The starting design is an 81-residue minibinder set against the yippee-like protein from Pentapetalae. All structures here are predictions, and each effect on binding is judged by computation rather than measured.

Target: MASGDYPLYSCRNCRNPLAFYSDLISTSFKAKSGQAYMFSHVINVVLGKKEDRHMITGLYTIADIYCSNCGEELGWKYVMSYDIKQRYKEGNFIVEKLKILEEN

Starting design: MDLEKIFENLQKYFDAELLYDEKEKKYYLIVEANEEKHDSGDLYYDKKAKSLEELFEKTVKFFSDQFGESNKELYEAIFEN

Modelled complex:
Amino acid sequence: MASGDYPLYSCRNCRNPLAFYSDLISTSFKAKSGQAYMFSHVINVVLGKKEDRHMITGLYTIADIYCSNCGEELGWKYVMSYDIKQRYKEGNFIVEKLKILEEN
Amino acid sequence: MDLEKIFENLQKYFDAELLYDEKEKKYYLIVEANEEKHDSGDLYYDKKAKSLEELFEKTVKFFSDQFGESNKELYEAIFEN
């Protein structure tokens, strides 16, 4: 219970809490539904199978992430970057903007 | 730097839109990956500035951090061509 981490982002489909604003790293990402946010930490997600994926920015090992409550596809976790410049992404999460709500 | 050339090159590889907002007196550059132009894209860029020079300086800085060795030729094609 992080009282200093408001606002909170929750799953748009079921309102399951997913991430805190204080963990938001960047809004400069894209996913299937459009703009996506990078967070250093998320909660209440389930990771899918790890797979290698060629992104426009480089080669990565990723795991898709899903809402733990409703199963909604949310984005992915960067498990590993094959490019040194992109290693800052490792361990971070991409969450699609259209899949979340900002709670006040 | 040649701002017109950079913008034309961005449009080759991304959905890129350059706007001027009369109310804010600022230029906006929006760049996002387009699945029709690339198999998979994870890049979205949305910045504004009072001058085109400032805007593109921000853009060069951002994009230089977004391309690793495996994709450095794309960065060069956009910003160093």
């Amino acid at each position: 219970m992080a009282s200093g981490d408001y606002p909170l982002y929750s799953c748009r489909n079921c309102r399951n809490p997913l991430a805190f604003y204080s963990d938001l790293i960047s809004t400069s990402f894209k996913a299937k539904s459009g703009q996506a946010y990078m967070f250093s930490h998320v909660i209440n997600v389930v990771l899918g199978k790890k797979e290698d994926r060629h992104m426009i920015t480089g080669l990565y090992t990723i795991a898709d992430i899903y809402c733990s409550n409703c199963g909604e596809e949310l984005g992915w976790k960067y498990v590993m970057s094959y490019d040194i410049k992109q290693r800052y992404k490792e361990g971070n999460f991409i969450v699609e903007k259209l899949k979340i709500l900002e709670e006040n | 730097m040649d701002l017109e050339k950079i913008f034309e090159n961005l449009q080759k590889y991304f959905d890129a839109e350059l706007l001027y907002d009369e109310k804010e007196k600022k230029y906006y550059l929006i760049v996002e990956a387009n699945e029709e132009k690339h198999d998979s894209g994870d890049l979205y860029y949305d910045k504004k500035a009072k001058s085109l020079e400032e805007l593109f300086e921000k853009t060069v800085k951002f994009f230089s951090d977004q391309f690793g060795e495996s994709n450095k030729e794309l960065y060069e094609a956009i910003f160093e061509n």

A binder loop makes backbone hydrogen bonds from Ser40 to target Ile56 and from Asp42 to target Lys30, while Tyr44, on the following strand, pairs with target Ser28. Binder Phe14, His38, Phe67 and Leu74 gather around target Ile56. The binder's second helix and the loop after it reach target Asp83, Lys85 and Gln86. Each mutant is made from, and compared with, the best design so far, called the incumbent.

What happens when binder Phe67, in the second helix, changes to Leu?

Result: The mutant scores above the starting design and becomes the incumbent. Leu packs against target Ile56 and Thr57 as Phe did, so a smaller hydrophobic side chain seems sufficient. Nearby, binder Asp65 gains a salt bridge to target Lys85 and Ser70 bonds to the backbone of target Thr57, while backbone bonds to target Asp83 and Lys85 are lost.

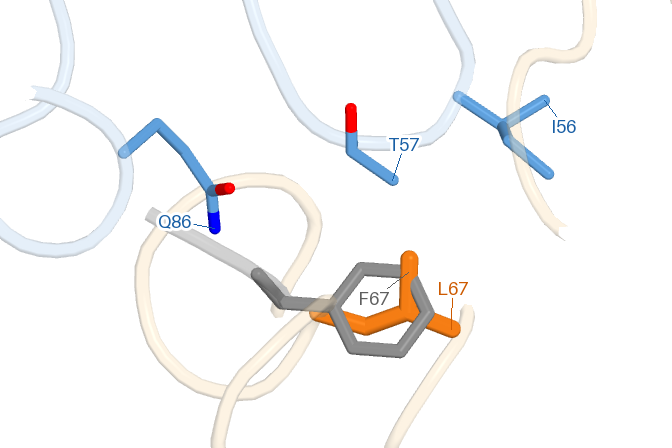
Phe67 to Leu beside target Ile56, Thr57 and Gln86, with the old side chain gray, the new one orange and target residues blue. Throughout, dashed lines are the polar contacts of just the one model drawn; the text counts only contacts that most of the models share.

How do the loop changes Phe14 to Leu, Glu35 to Ile, Ser70 to Thr and Asn71 to Leu fare together?

Result: They score far below the incumbent, with no reliable binding pose. Phe14 had rested on target Ile56, while Ser70 and Asn71 bonded to the backbone of target Thr57 and Ile56. Leu cannot supply Asn's side-chain hydrogen bond, though any of the changes could be responsible.

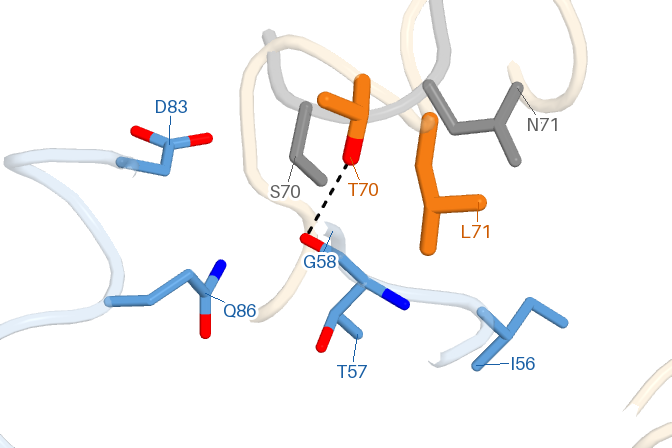
Ser70 to Thr and Asn71 to Leu near target Ile56, Thr57 and Asp83.

What is the effect of Ser40 to Ile, Asp42 to Tyr, Leu43 to Phe and Gln66 to Phe?

Result: The predicted effect is strongly negative, and the model cannot place the binder with confidence. Asp42 had hydrogen-bonded to target Thr57 and Tyr78 and paired with target Lys89, while Gln66 bonded to target Tyr88. Bulky replacements plausibly crowd this region and remove its polar contacts.

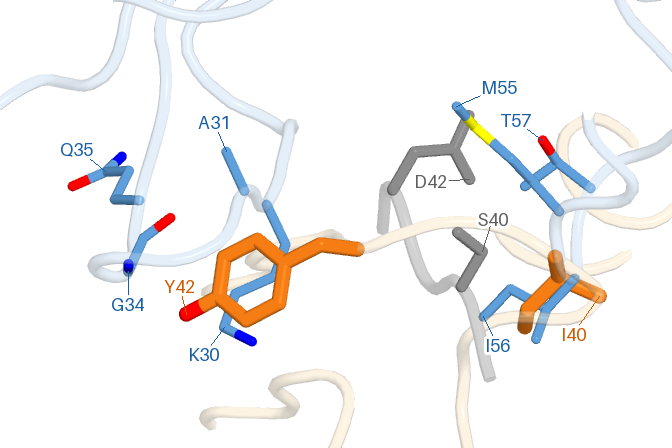
Asp42 to Tyr and Ser40 to Ile, overlaid on the incumbent's pose near target Lys30, Met55, Ile56 and Thr57.

What follows from Phe14 to Tyr with Asp65 to Ser?

Result: By the model, this mutant is much less likely to bind, and its placement is uncertain. Tyr adds a hydroxyl to a ring that touched hydrophobic target Ile56, and Ser lacks the charge that paired with target Lys85. Either could matter.

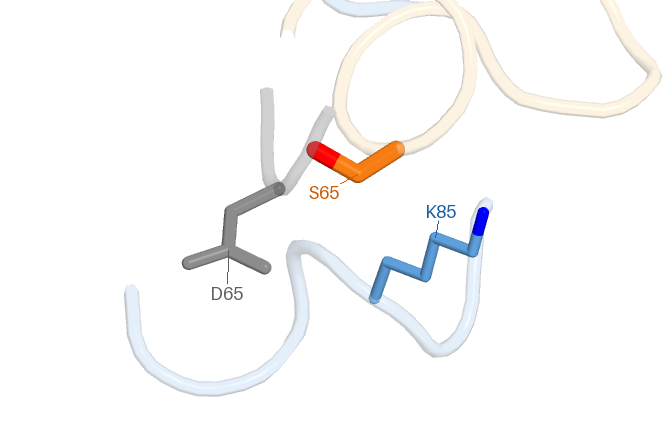
Asp65 to Ser beside target Lys85.

How does Glu35 to Leu, in a loop at the interface's edge, compare?

Result: It scores below the incumbent. Leu packs against target Lys32, which Glu only grazed, but the backbone bonds from binder Ser40 to target Ile56 and from Asp42 to target Lys30 disappear. The new peripheral contact may come at the cost of shifting the central loop.

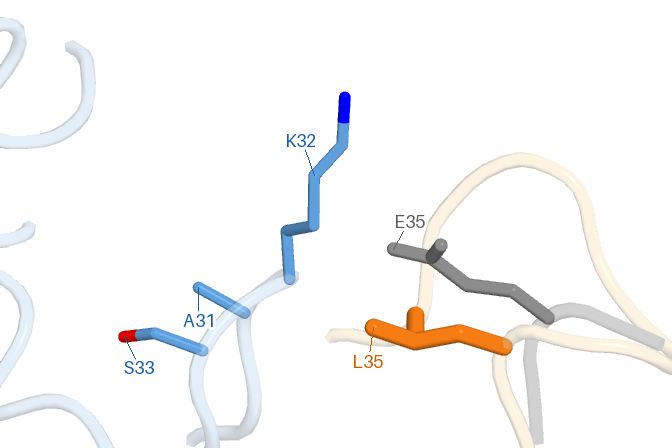
Glu35 to Leu near target Ala31, Lys32 and Ser33.

What does Asp42 to Gln do in the central loop?

Result: It is predicted to be severely deleterious, leaving no dependable pose. Asp had nestled against target Met55, Thr57 and Trp76, with polar links to target Thr57, Tyr78 and Lys89. Gln is longer and uncharged, so this site probably needs Asp's compact shape, its charge or both.

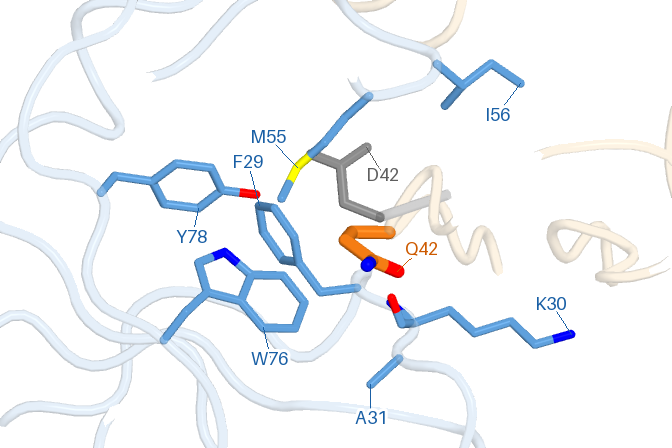
Asp42 to Gln among target Lys30, Met55, Trp76 and Tyr78.

Where do Glu35 to Met, Tyr44 to Trp, Asp65 to Arg and Glu69 to Phe leave the design?

Result: The mutant scores below the incumbent. Trp keeps Tyr's contacts and adds target Gly34, Met meets target Lys30, and Phe reaches target Asp83. Arg touches target Tyr88 but forfeits the salt bridge to target Lys85. The backbone bonds of binder Ser40 and Asp42 vanish again, suggesting that extra packing does not make up for them.

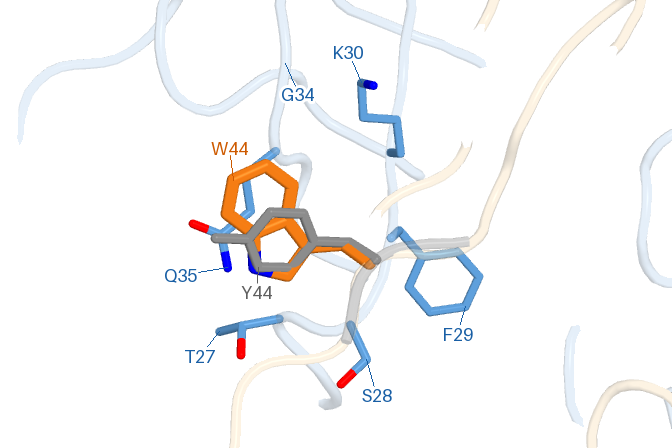
Tyr44 to Trp near target Ser28, Phe29, Lys30, Gly34 and Gln35.

What is predicted for Tyr44 to Glu, Asp65 to Ser and Ser70 to Glu?

Result: The effect is sharply negative, with no trustworthy pose. The mutant loses the ring that lay against target Phe29, Lys30 and Gln35, as well as the acid facing target Lys85. Glu70 may also be repelled by target Asp83.

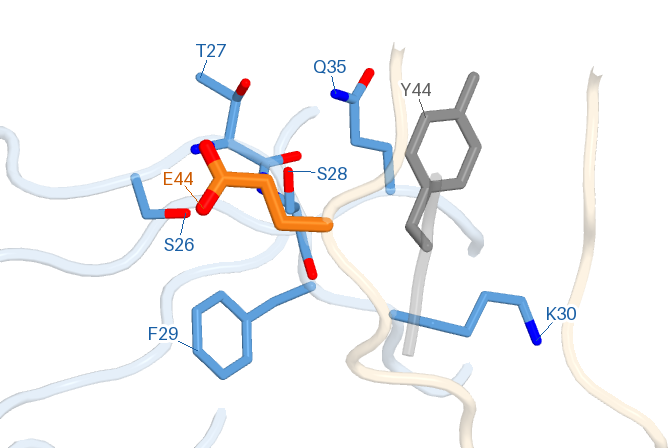
Tyr44 to Glu, overlaid on the incumbent's pose near target Ser28, Phe29, Lys30 and Gln35.

What happens when Glu69, just past the second helix, is shortened to Asp?

Result: The change is predicted to be roughly neutral, and the incumbent stays. Both acids lean on target Lys85. Binder Asp65 loses its salt bridge to that lysine, so this pairing appears dispensable here.

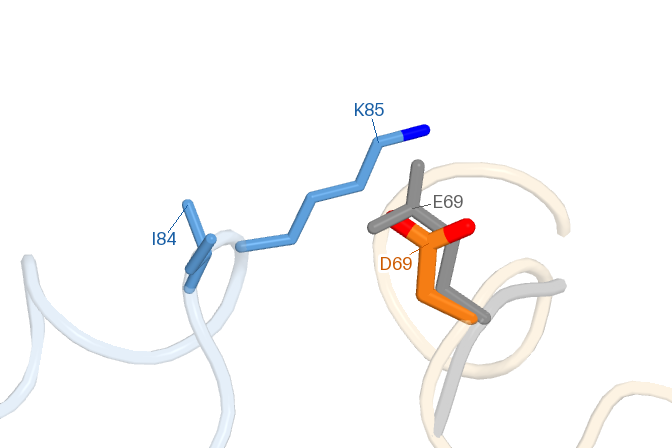
Glu69 to Asp beside target Ile84 and Lys85.

How do Ser40 to Tyr, Gly41 to Met, Tyr44 to Gln and Ser70 to Ala fare?

Result: They score well below the incumbent, and no convincing complex forms. Larger side chains enter the loop running past target Met55 and Ile56, position 44 loses its ring, and Ala lacks the hydroxyl that bonded to target Thr57. These effects cannot be separated.

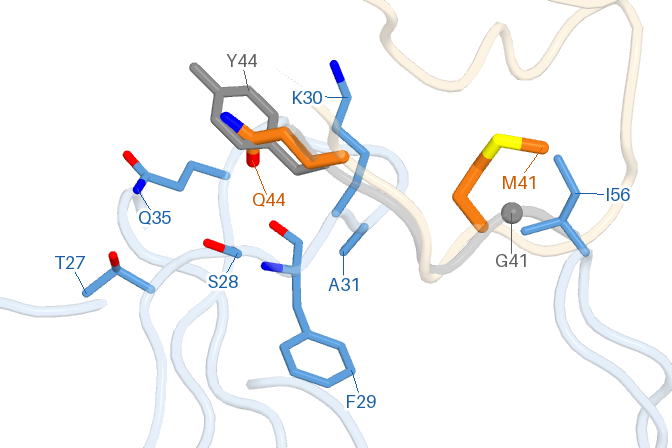
Tyr44 to Gln and Gly41 to Met near target Phe29, Lys30, Gln35 and Ile56.

What comes of Gly41 to Tyr, Leu43 to Phe and Asn71 to Pro?

Result: Predicted binding becomes far less likely, with the pose unresolved. The new rings may crowd the loop beside target Ile56 and Thr57, and Pro cannot donate the hydrogen bond that Asn made to the target backbone.

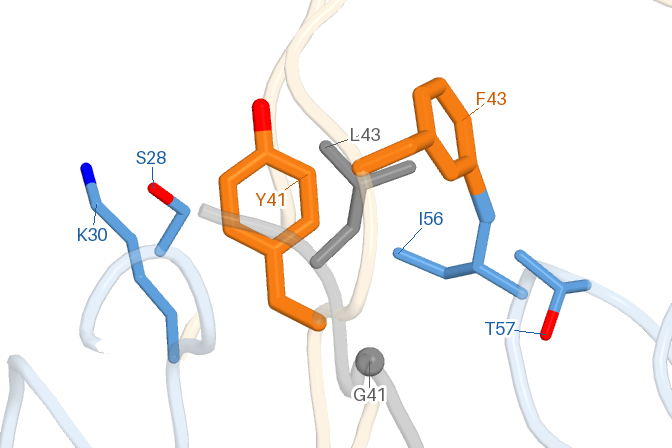
Leu43 to Phe and Gly41 to Tyr near target Lys30, Ile56 and Thr57.

What is the effect of Leu43 to Val, Gln66 to Glu and Glu69 to Thr?

Result: The combination is predicted to be beneficial, and all three changes are carried forward. Val packs on target Ile56 instead of Thr57. Glu66 keeps Gln's bonds to target Gln86 and Tyr88 and adds a salt bridge to target Lys89. Thr69 still touches target Lys85 and now hydrogen-bonds to target Asp83. Better-matched polar partners may explain the gain, although no change is tested alone.

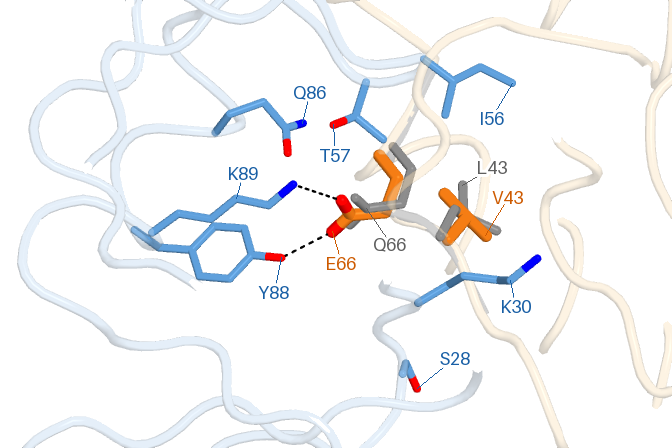
Gln66 to Glu and Leu43 to Val with target Ile56, Gln86, Tyr88 and Lys89.

How does Ser40 to Asn with Gly41 to Pro compare?

Result: This mutant scores above the incumbent and replaces it. Asn trades Ser's backbone bond with target Ile56 for a bond to the backbone of target His54, and packs against target Arg53 and Met55. Pro meets target Lys30 and may stiffen the loop. Binder Asp42 now bonds to the backbone of target Ile56 but releases target Tyr78 and Lys89, and Tyr44 loses its pairing with target Ser28.

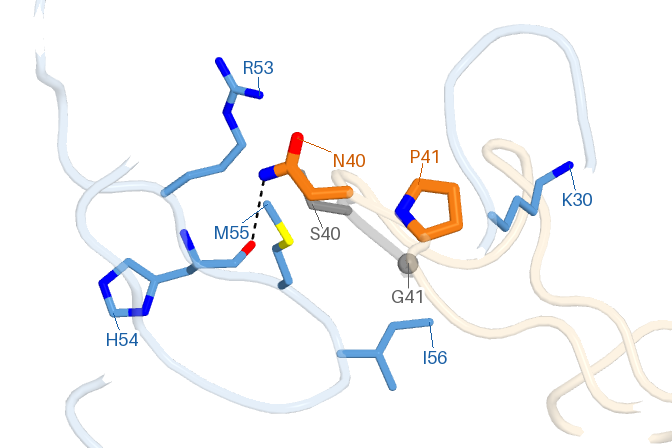
Ser40 to Asn and Gly41 to Pro near target Lys30, Arg53, His54, Met55 and Ile56.

What do Phe7 to Leu, Leu19 to Ser, Lys25 to Asp and Ala33 to Ser do?

Result: The predicted effect is positive, making this the incumbent. Ser33 forms a backbone hydrogen bond to target Lys30, which Ala only brushed in the previous incumbent, while Pro41 eases away from that lysine. The other changed positions make no lasting target contact, so the contacts cannot reveal their contribution.

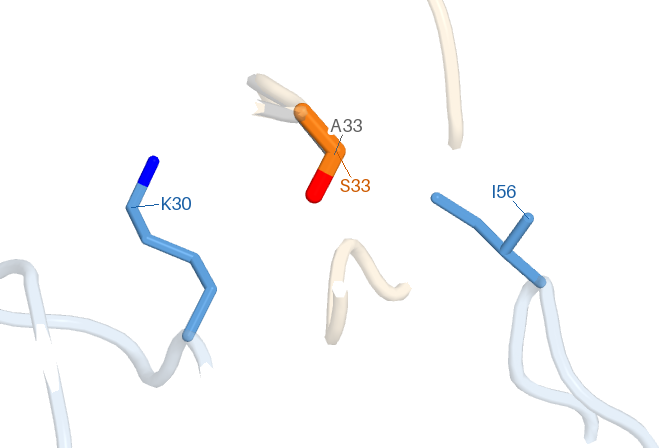
Ala33 to Ser near target Lys30 and Ile56.

What follows from Pro41 to Glu, Glu66 to Lys, Thr69 to Val and Ser70 to Gln?

Result: The mutant scores far below the incumbent and has no credible pose. Lys66 would face target Lys89 with a like charge, Val lacks the hydroxyl that bonded to target Asp83, and Gln may not fit where Ser met target Thr57.

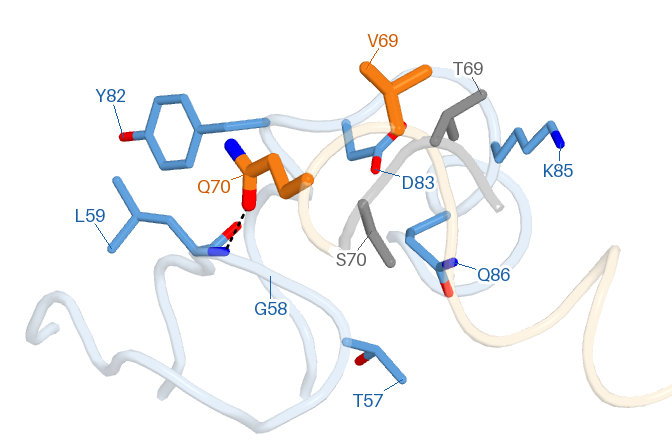
Ser70 to Gln and Thr69 to Val near target Thr57, Asp83 and Lys85.

How do Ser33 to Ala, Pro41 to Glu, Asp42 to Glu and Asn71 to Leu fare?

Result: They are predicted to be highly deleterious, and the binder's position becomes uncertain. Glu42 keeps the charge but may be too long to reproduce Asp's bonds to target Ile56 and Thr57. Asn71's bond to target Ile56 is also removed, so length alone cannot be blamed.

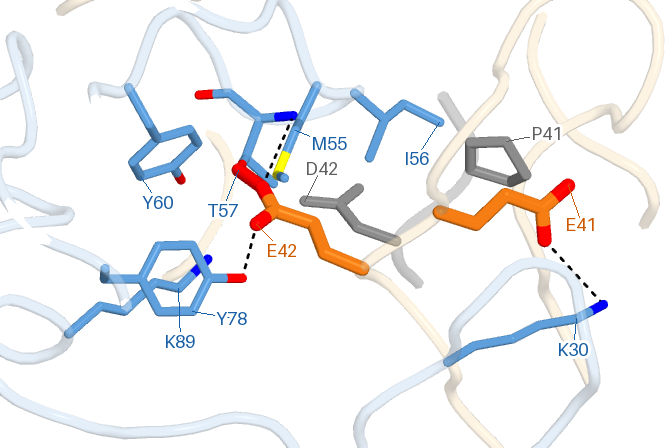
Asp42 to Glu and Pro41 to Glu near target Lys30, Met55, Ile56 and Thr57.

What is predicted for Tyr44 to Arg with Glu66 to Met?

Result: The model finds binding much less likely and offers no firm pose. Arg puts a positive charge near target Lys30 in place of a ring, and Met cannot replace Glu's polar links to target Tyr88 and Lys89.

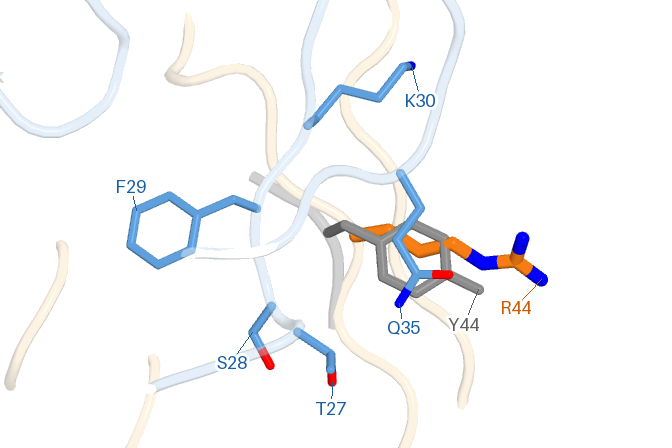
Tyr44 to Arg, overlaid on the incumbent's pose near target Phe29, Lys30 and Gln35.

The best design overall is the mutant that introduced Leu7, Ser19, Asp25 and Ser33, retaining Asn40, Pro41, Val43, Glu66, Leu67 and Thr69. It scores far above the start, with a confidently predicted interface.

Final design: MDLEKILENLQKYFDAELSYDEKEDKYYLIVESNEEKHDNPDVYYDKKAKSLEELFEKTVKFFSDELGTSNKELYEAIFEN

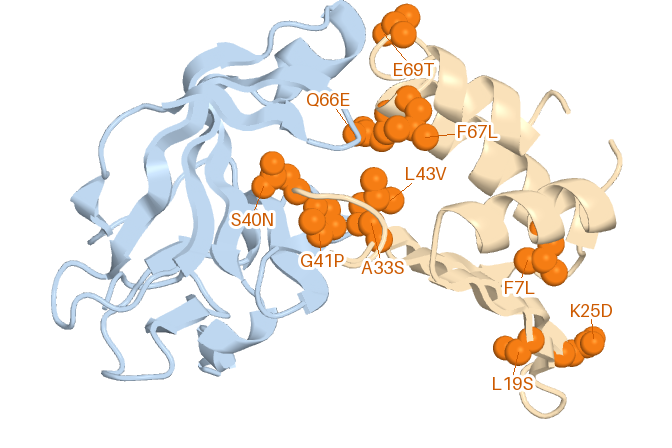
The final complex, with the target pale blue, the binder pale orange and side chains that differ from the start as orange spheres.

The predictions favor a binder that surrounds target Ile56 and Thr57 with hydrophobic side chains, here Phe14, Val43 and Leu67, and satisfies the neighboring target backbone with compact polar ones, here Asn40, Ser70 and Asn71. Binder Asp42 has the clearest individual support, linking target Lys30 to Ile56 and Thr57. An aromatic ring at binder position 44 suits target Phe29, Lys30 and Gln35. Acids at binder positions 65 and 66 complement target Lys85 and Lys89, and a hydroxyl at 69 suits target Asp83.

The predictions disfavor larger residues at binder position 42 and hydrophobic replacements for Glu35. They also argue against large side chains across binder positions 40 to 43 and positive charges facing the target's lysines, although that evidence comes from combined changes.